User: Exposed beta strands offer backbone groups that need hydrogen bonds, flanked by greasy side chains that need cover. How can a minibinder satisfy both on this GNAT family acetyltransferase from Priestia?

The target, possibly one domain of the protein: MKTEVRLLTDEDLKEAAIIYTNVFSARPWNEPWSINTAYARLYDISKTPGYIGIGYFHSENNKLTGFIVGNEEQWANYKTFYVNEICVLSSTQQTGIGTSFYLSLTSYLYKKK

The 63-residue starting binder: MELRLLAEAEATSRVSGDRLYISVYEDDDGNLVIDIEYESADPDADAIGFRPSDFDLHLVLRR

Backbone model:
Amino acid sequence: MKTEVRLLTDEDLKEAAIIYTNVFSARPWNEPWSINTAYARLYDISKTPGYIGIGYFHSENNKLTGFIVGNEEQWANYKTFYVNEICVLSSTQQTGIGTSFYLSLTSYLYKKK
Amino acid sequence: MELRLLAEAEATSRVSGDRLYISVYEDDDGNLVIDIEYESADPDADAIGFRPSDFDLHLVLRR
Repeated sequence: MKTEVRLLTDEDLKEAAIIYTNVFSARPWNEPWSINTAYARLYDISKTPGYIGIGYFHSENNKLTGFIVGNEEQWANYKTFYVNEICVLSSTQQTGIGTSFYLSLTSYLYKKK
Repeated sequence: MELRLLAEAEATSRVSGDRLYISVYEDDDGNLVIDIEYESADPDADAIGFRPSDFDLHLVLRR
């Protein structure tokens, strides 16, 4: 199945909060997220200086299937990128099924301007 | 198109035992390309979650 990659918008954060909740409420984390608290966390991340949010979408229906959020930080003479959260759903529409699965994602980050 | 490696890291989750490998490249146009390889330690996993405190992972972009 083909995945499209683009920058997250504020509207995308609602869909991301659903994924976040599903992932981190399950084992091994078992954290008591709600959609509202997950959205609040992702929103706060999105307002961090240097924020970059990237979404992975199904090509056919544009449904969000995973995301990365983080921010660039200034260090002495270079920038670092802090990865805050990664959430990826392993849907039945993705290839590769087994007792232990391996996931490889390649995405372009278009950071224009 | 040529990709120039800017950063790479690998780590194992302290909580789940999942393994993570991240590579960041720069293409000819200056765009970033992230390649993520993730292996779940749980054979029944339906999703992959990254919690920074479960890994000791920071990427330094060498531009």

Advisor: The structures and binding effects here are all computed, not observed. In the model, the binder's third strand pairs with the target's L103 to L109 stretch, and its fourth with target I86 and V88, near the target's aromatic F24 and W29. Substitutions always belong to the binder, and the partners they touch to the target.

User: Take N31D, S40A and P52A. N31 rests on target Y110, S40 pairs backbones with F101, and P52 touches Y82 and N84. Can this variant out-bind the start?

Advisor: No, it is predicted to tie, so the start stays. Its placement is uncertain, leaving no reliable contacts to explain the tie.

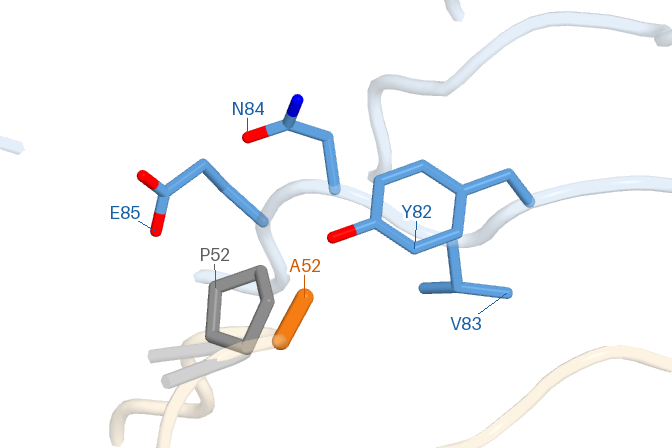
P52A beside target Y82 and N84, with the old side chain gray, the new one orange and target residues blue. In every panel, a dashed line is a polar contact in that particular model; some don't hold up in repeat predictions, and the text doesn't count them.

User: Y38 pairs backbones with target L103, fourth-strand G49 grazes F24 and W29, V60 touches Y78, and R62 has no stable partner. Do Y38I, G49A, V60R and R62D make the binder less effective?

Advisor: No, more effective by prediction, and this becomes the best design so far. I38 meets target V88, A49 nestles against F24, W29 and C87, R60 keeps Y78, and D62 stays free. Alanine's methyl plausibly fills a small hydrophobic hollow, though its contribution is not isolated.

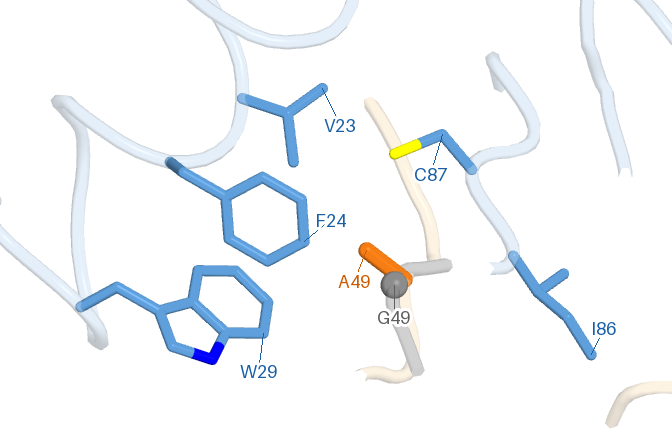
G49A among target F24, W29 and C87.

User: In the loops, D46 bonds through its backbone to target S90, and R63 forms a salt bridge with E72. Would D46L and R63F change binding?

Advisor: Yes, predicted binding is far weaker, with no dependable pose. Phenylalanine cannot keep the salt bridge, and both substitutions may leave greasy groups in water.

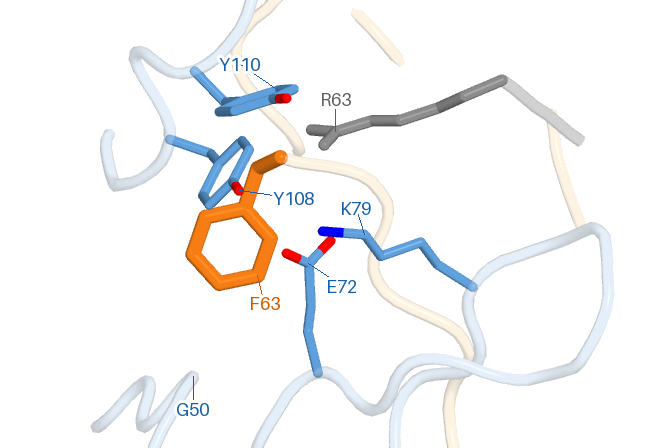
R63F near target E72 and K79, with the variant laid onto the earlier design's pose.

User: R51 lies on target F24 and W29 and bridges to E31, while L57 and L59 pair with V83 and F81. R51K, L57F and L59I would impair recognition: true?

Advisor: True, modelled recognition suffers. K51 retains target F24 and E31 but loses W29, F57 loses the backbone bond to V83, and I59 preserves its contacts. Either losing arginine's flat guanidinium or loosening the pairing could be responsible.

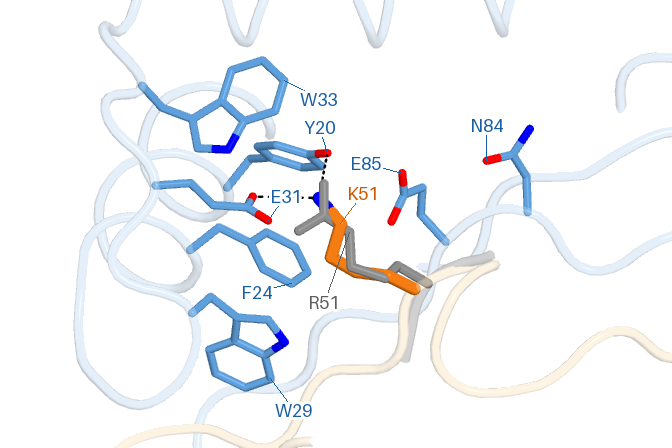
R51K near target F24, W29 and E31.

User: N31 now only brushes target Y108 and L109, A47 touches L89, and loop residue L61 lies against K79, T80 and F81. Can N31M, A47Y and L61W beat the best design so far?

Advisor: No, predicted binding falls short. M31 settles on target Y108, Y47 adds V23 and S90, and W61 reaches I52. However, packing on K79 and T80 disappears, as do polar links to target E72 and E73, suggesting that the bulk displaces the binder's tail.

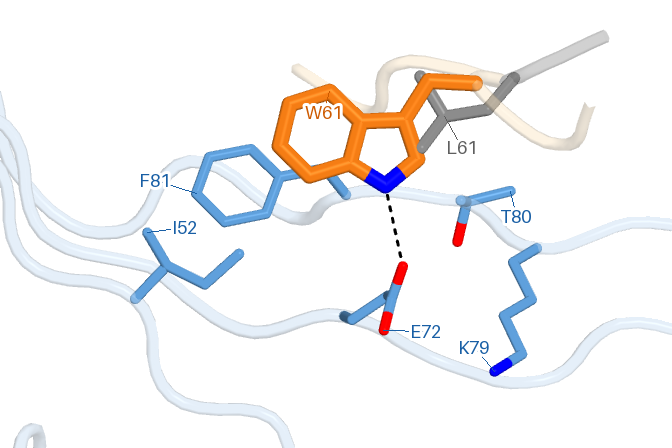
L61W beside target I52, K79 and F81.

User: A47 touches target L89, while I48, L59 and L61 pair backbones with V88, F81 and K79. Do A47V, I48L, L59F and L61A render the binder less effective?

Advisor: Yes, much less effective in the prediction, and its position is unresolved. All remain hydrophobic, so shape probably matters, but no single culprit emerges.

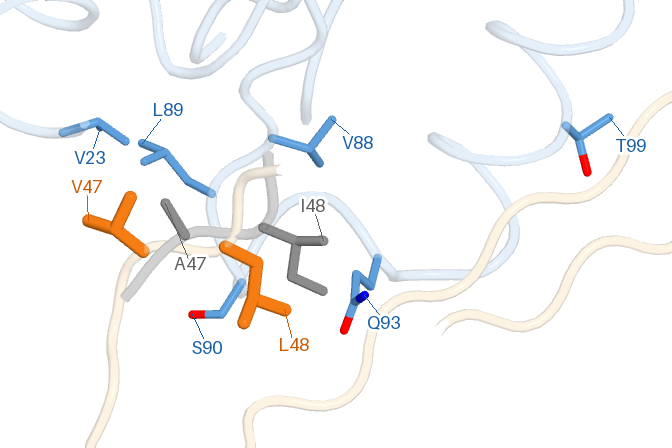
I48L and A47V near target V88, L89 and S90.

User: V15 touches target P28 and W29, L20 and F50 both cover I86, and D35 currently lacks a steady partner. Would V15I, L20E, D35N and F50N make any difference?

Advisor: Yes, computed binding weakens. I15 keeps its partners, N35 bonds to target T106, and N50 adds a hydrogen bond to the I86 backbone, but E20 hardly reaches I86. The new bonds apparently cannot replace hydrophobic cover there.

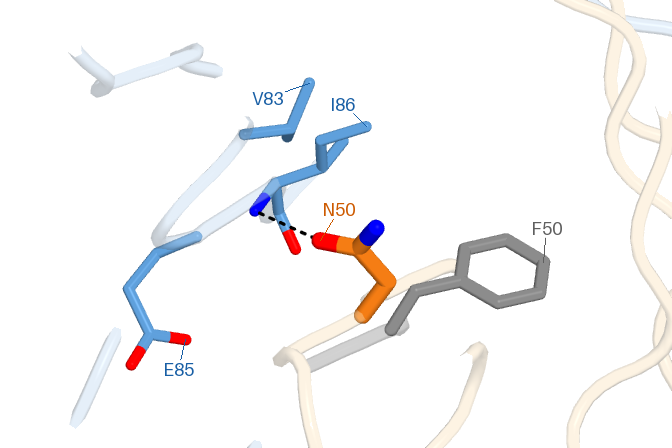
F50N beside target V83, E85 and I86.

User: I36 touches target I68, D46 bonds to S90, A49 sits against F24, W29 and C87, and L59 lies on F81. Is it true that I36G, D46L, A49H and L59N would impair recognition?

Advisor: True, and severely, according to the prediction. No trustworthy pose results. Histidine may crowd the hollow, while glycine and asparagine remove hydrophobic surface from the strands.

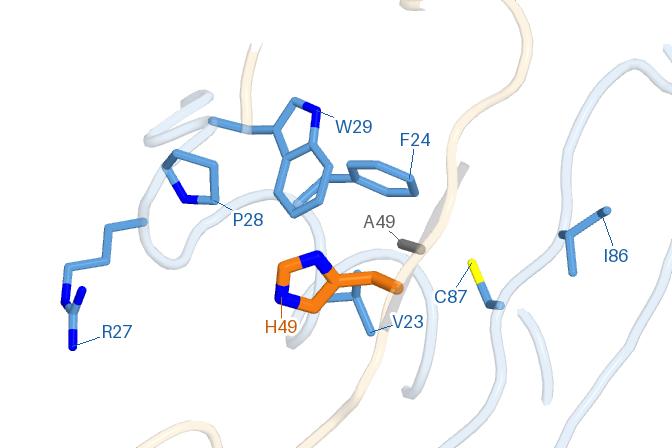
A49H among target F24, W29 and C87.

User: Loop residues S16 and D56 merely skim target P28 and Y82, respectively. Can the S16D and D56T variant out-bind the best design so far?

Advisor: No, it is expected to bind less well. D16 presses on target P28, T56 still skims Y82, and binder I34 loses target F81. Placing a carboxylate against a nonpolar ring may be costly, though the contacts do not settle it.

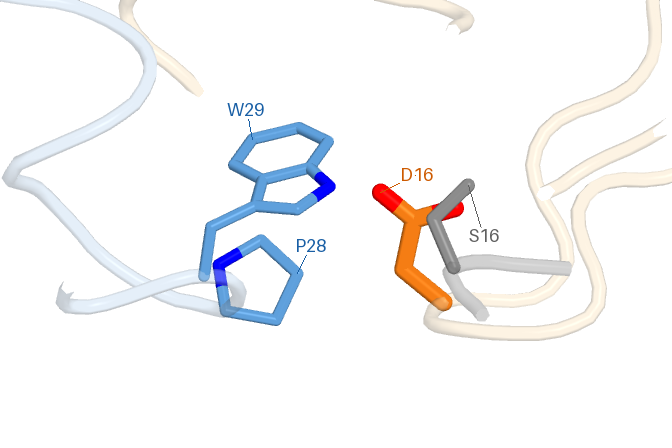
S16D beside target P28 and W29.

User: S16, N31 and D56 lightly touch target P28, Y108 and Y82, respectively, whereas L61 lies along K79 to F81. Do S16D, N31A, D56N and L61K reduce effectiveness?

Advisor: Yes, predicted binding drops sharply, without a reliable placement. Lysine may suit target F81 poorly, and S16D remains a suspect too.

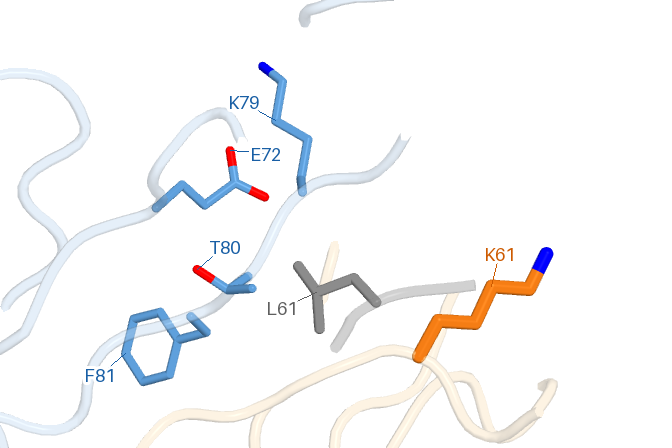
L61K near target K79, T80 and F81, with the variant overlaid on the earlier design's pose.

User: Third-strand E37 has no lasting contact now, and A49 faces target F24, W29 and C87. Would E37L and A49I alter binding?

Advisor: Yes, it is modelled as far weaker, and the pose is uncertain. Since E37 holds nothing steadily, the simplest inference is that branched isoleucine overfills alanine's space.

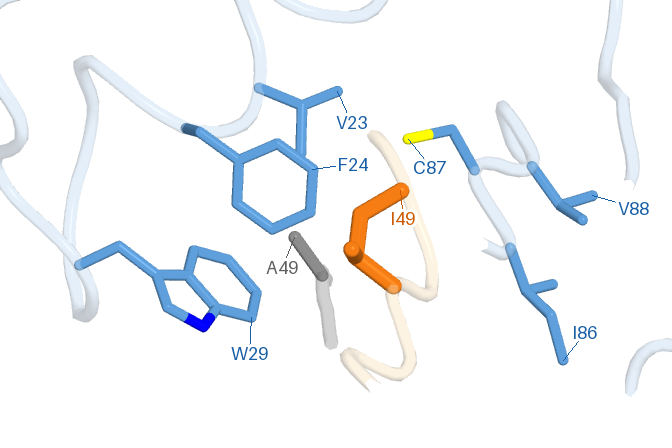
A49I among target F24, W29 and C87.

User: At this point S40 lacks a steady partner, I48 pairs backbones with target V88, and P52 touches N84. S40P, I48Y and P52A would impair recognition: true?

Advisor: Not true; predicted recognition improves, and all three carry forward. P40 grazes target I97, Y48 keeps the pairing and leans on S90, and A52 touches Y82 and bonds to the N84 backbone. Binder R51 also gains a salt bridge to target E85, although binder L57 releases V83. Alanine supplies the backbone NH that proline lacks, which may extend the pairing. Yet P52A also appears in the earlier tie, so any benefit may depend on context.

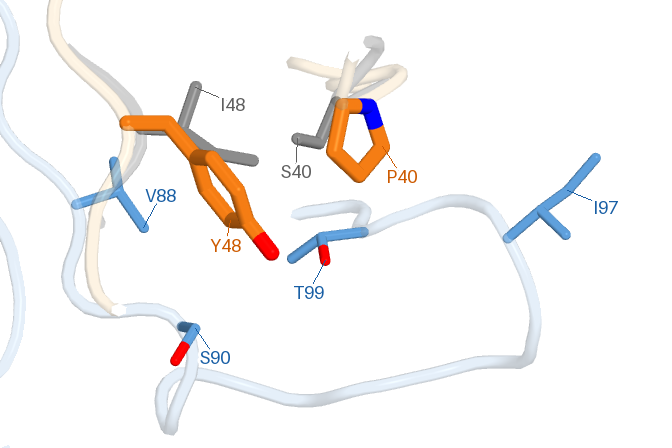
I48Y and S40P near target V88, S90 and I97.

User: First-strand A9 has no stable contact, while in the loops S16 now rests on target W29 and F55 on V83. Can A9K, S16T and F55N outdo the best design so far?

Advisor: Yes, they can by prediction, and they are kept. T16 touches both target P28 and W29, while K9 and N55 hold nothing steadily. Binder L57 regains its pairing with target V83. Threonine's extra methyl or that restored pairing could explain the gain.

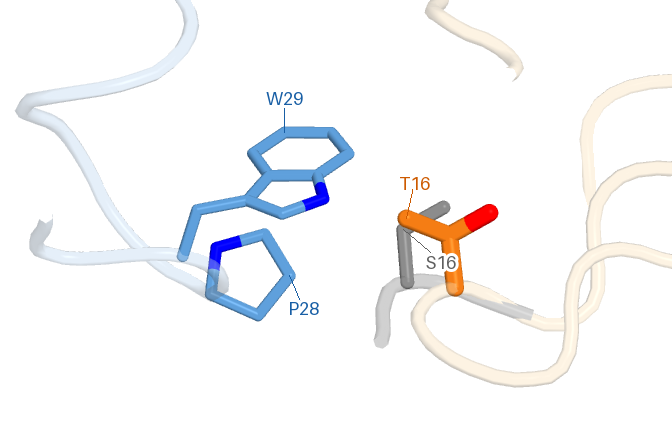
S16T beside target P28 and W29.

User: I38 touches target V88 and L103, A49 occupies the hollow at F24, L59 pairs with F81, and R63 just reaches E72. Do I38L, A49R, L59P and R63Q make the binder less effective?

Advisor: Yes, far less in the model, and the binder shifts. L38 makes only glancing contacts, R49 lies on target V23 and W29, and P59 and Q63 have no stable partners. Arginine probably cannot fit the hollow, and proline cannot donate a backbone hydrogen bond.

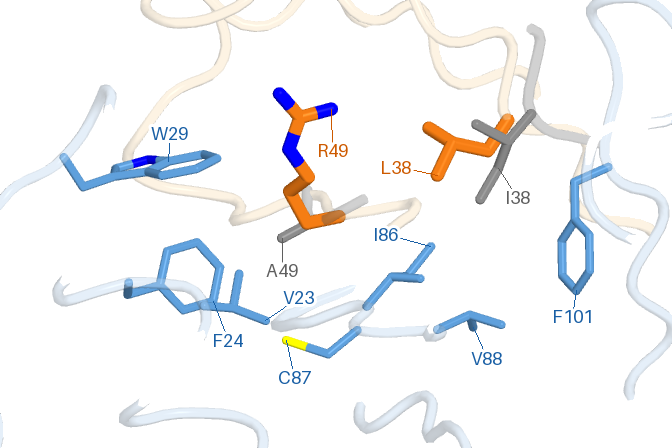
A49R and I38L near target V23, F24, W29 and V88.

User: Loop residue V15 touches target P28 and W29, and fifth-strand H58 bonds to E73 and rests on Y82. Would V15K and H58T leave binding any different?

Advisor: Yes, it is predicted to be stronger, making this the best design so far. K15 keeps both partners, T58 rests on target T80, and binder D62 meets target Y78. Lysine's hydrocarbon stem can cover rings and threonine favors strands, so either may help.

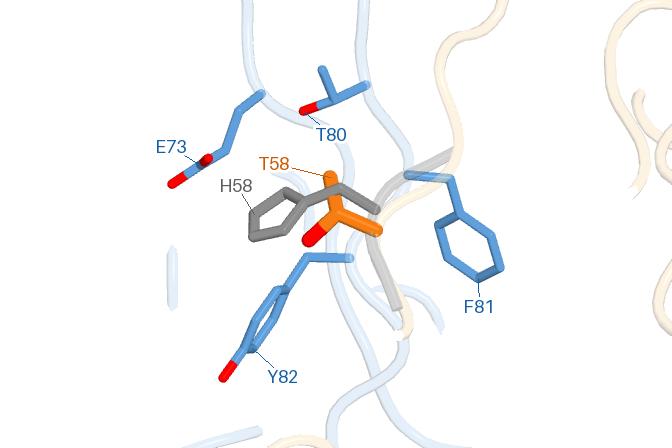
H58T near target E73, T80 and Y82.

User: L32 and F50 pair with and cover target L109 and I86, respectively, E39 brushes F101, and D62 touches Y78. L32V, E39Y, F50V and D62G would impair recognition: true?

Advisor: True, computed recognition is much poorer, with no credible pose, so these are dropped. The shorter valines may leave target L109 and I86 poorly covered, though the other substitutions could contribute.

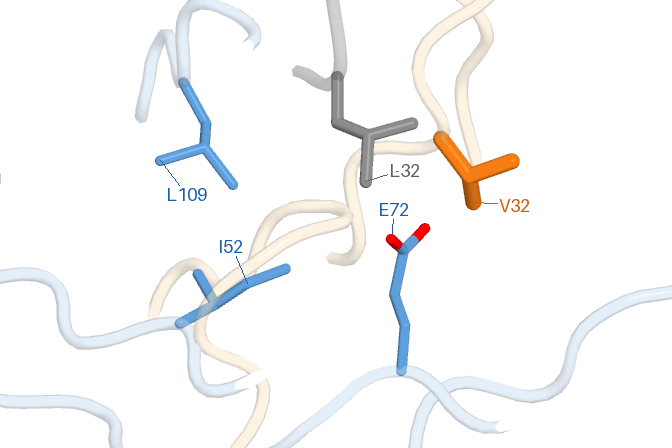
L32V near target I52, E72 and L109, with the variant placed on the earlier design's pose.

User: Which design is best overall?

Advisor: The one carrying A9K, V15K, S16T, Y38I, S40P, I48Y, G49A, P52A, F55N, H58T, V60R and R62D. It is predicted to bind far better than the start, with a confidently modelled interface.

Its sequence: MELRLLAEKEATSRKTGDRLYISVYEDDDGNLVIDIEIEPADPDADAYAFRASDNDLTLRLDR

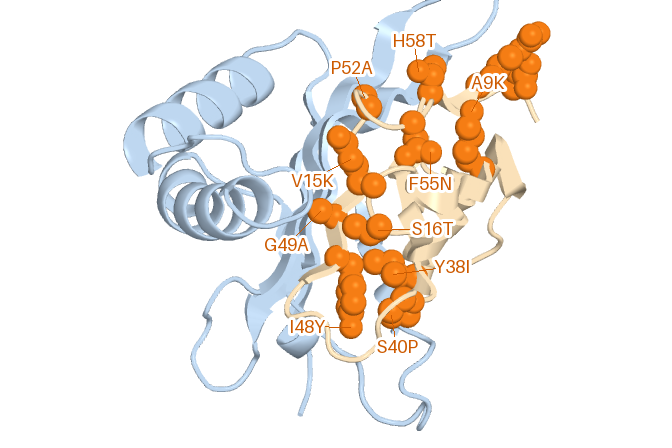
The whole final complex, with the target pale blue, the binder pale orange and side chains that differ from the start as orange spheres.

User: What does this target want from a binder?

Advisor: The predictions favor backbone pairing backed by closely fitted hydrophobic side chains, although grouped substitutions make individual preferences tentative. Binder L32, I34, I36 and I38 run along target L109 to L103. Binder Y48, F50 and A52 pair with target V88, I86 and N84, and binder L57, L59 and L61 with target V83, F81 and K79.

Around target F24 and W29, they favor a small alanine at binder position 49 and an arginine at 51 that reaches target E31 and E85. Binder K15 and T16 suit target P28 and W29, and binder T58 suits target T80.

They disfavor large side chains at binder position 49, polar replacements at 20 and 50, aspartate at 16 and leucine at 46. They also argue against shortening binder L32 or F50 and against replacing L59 or L61, even with other hydrophobic residues.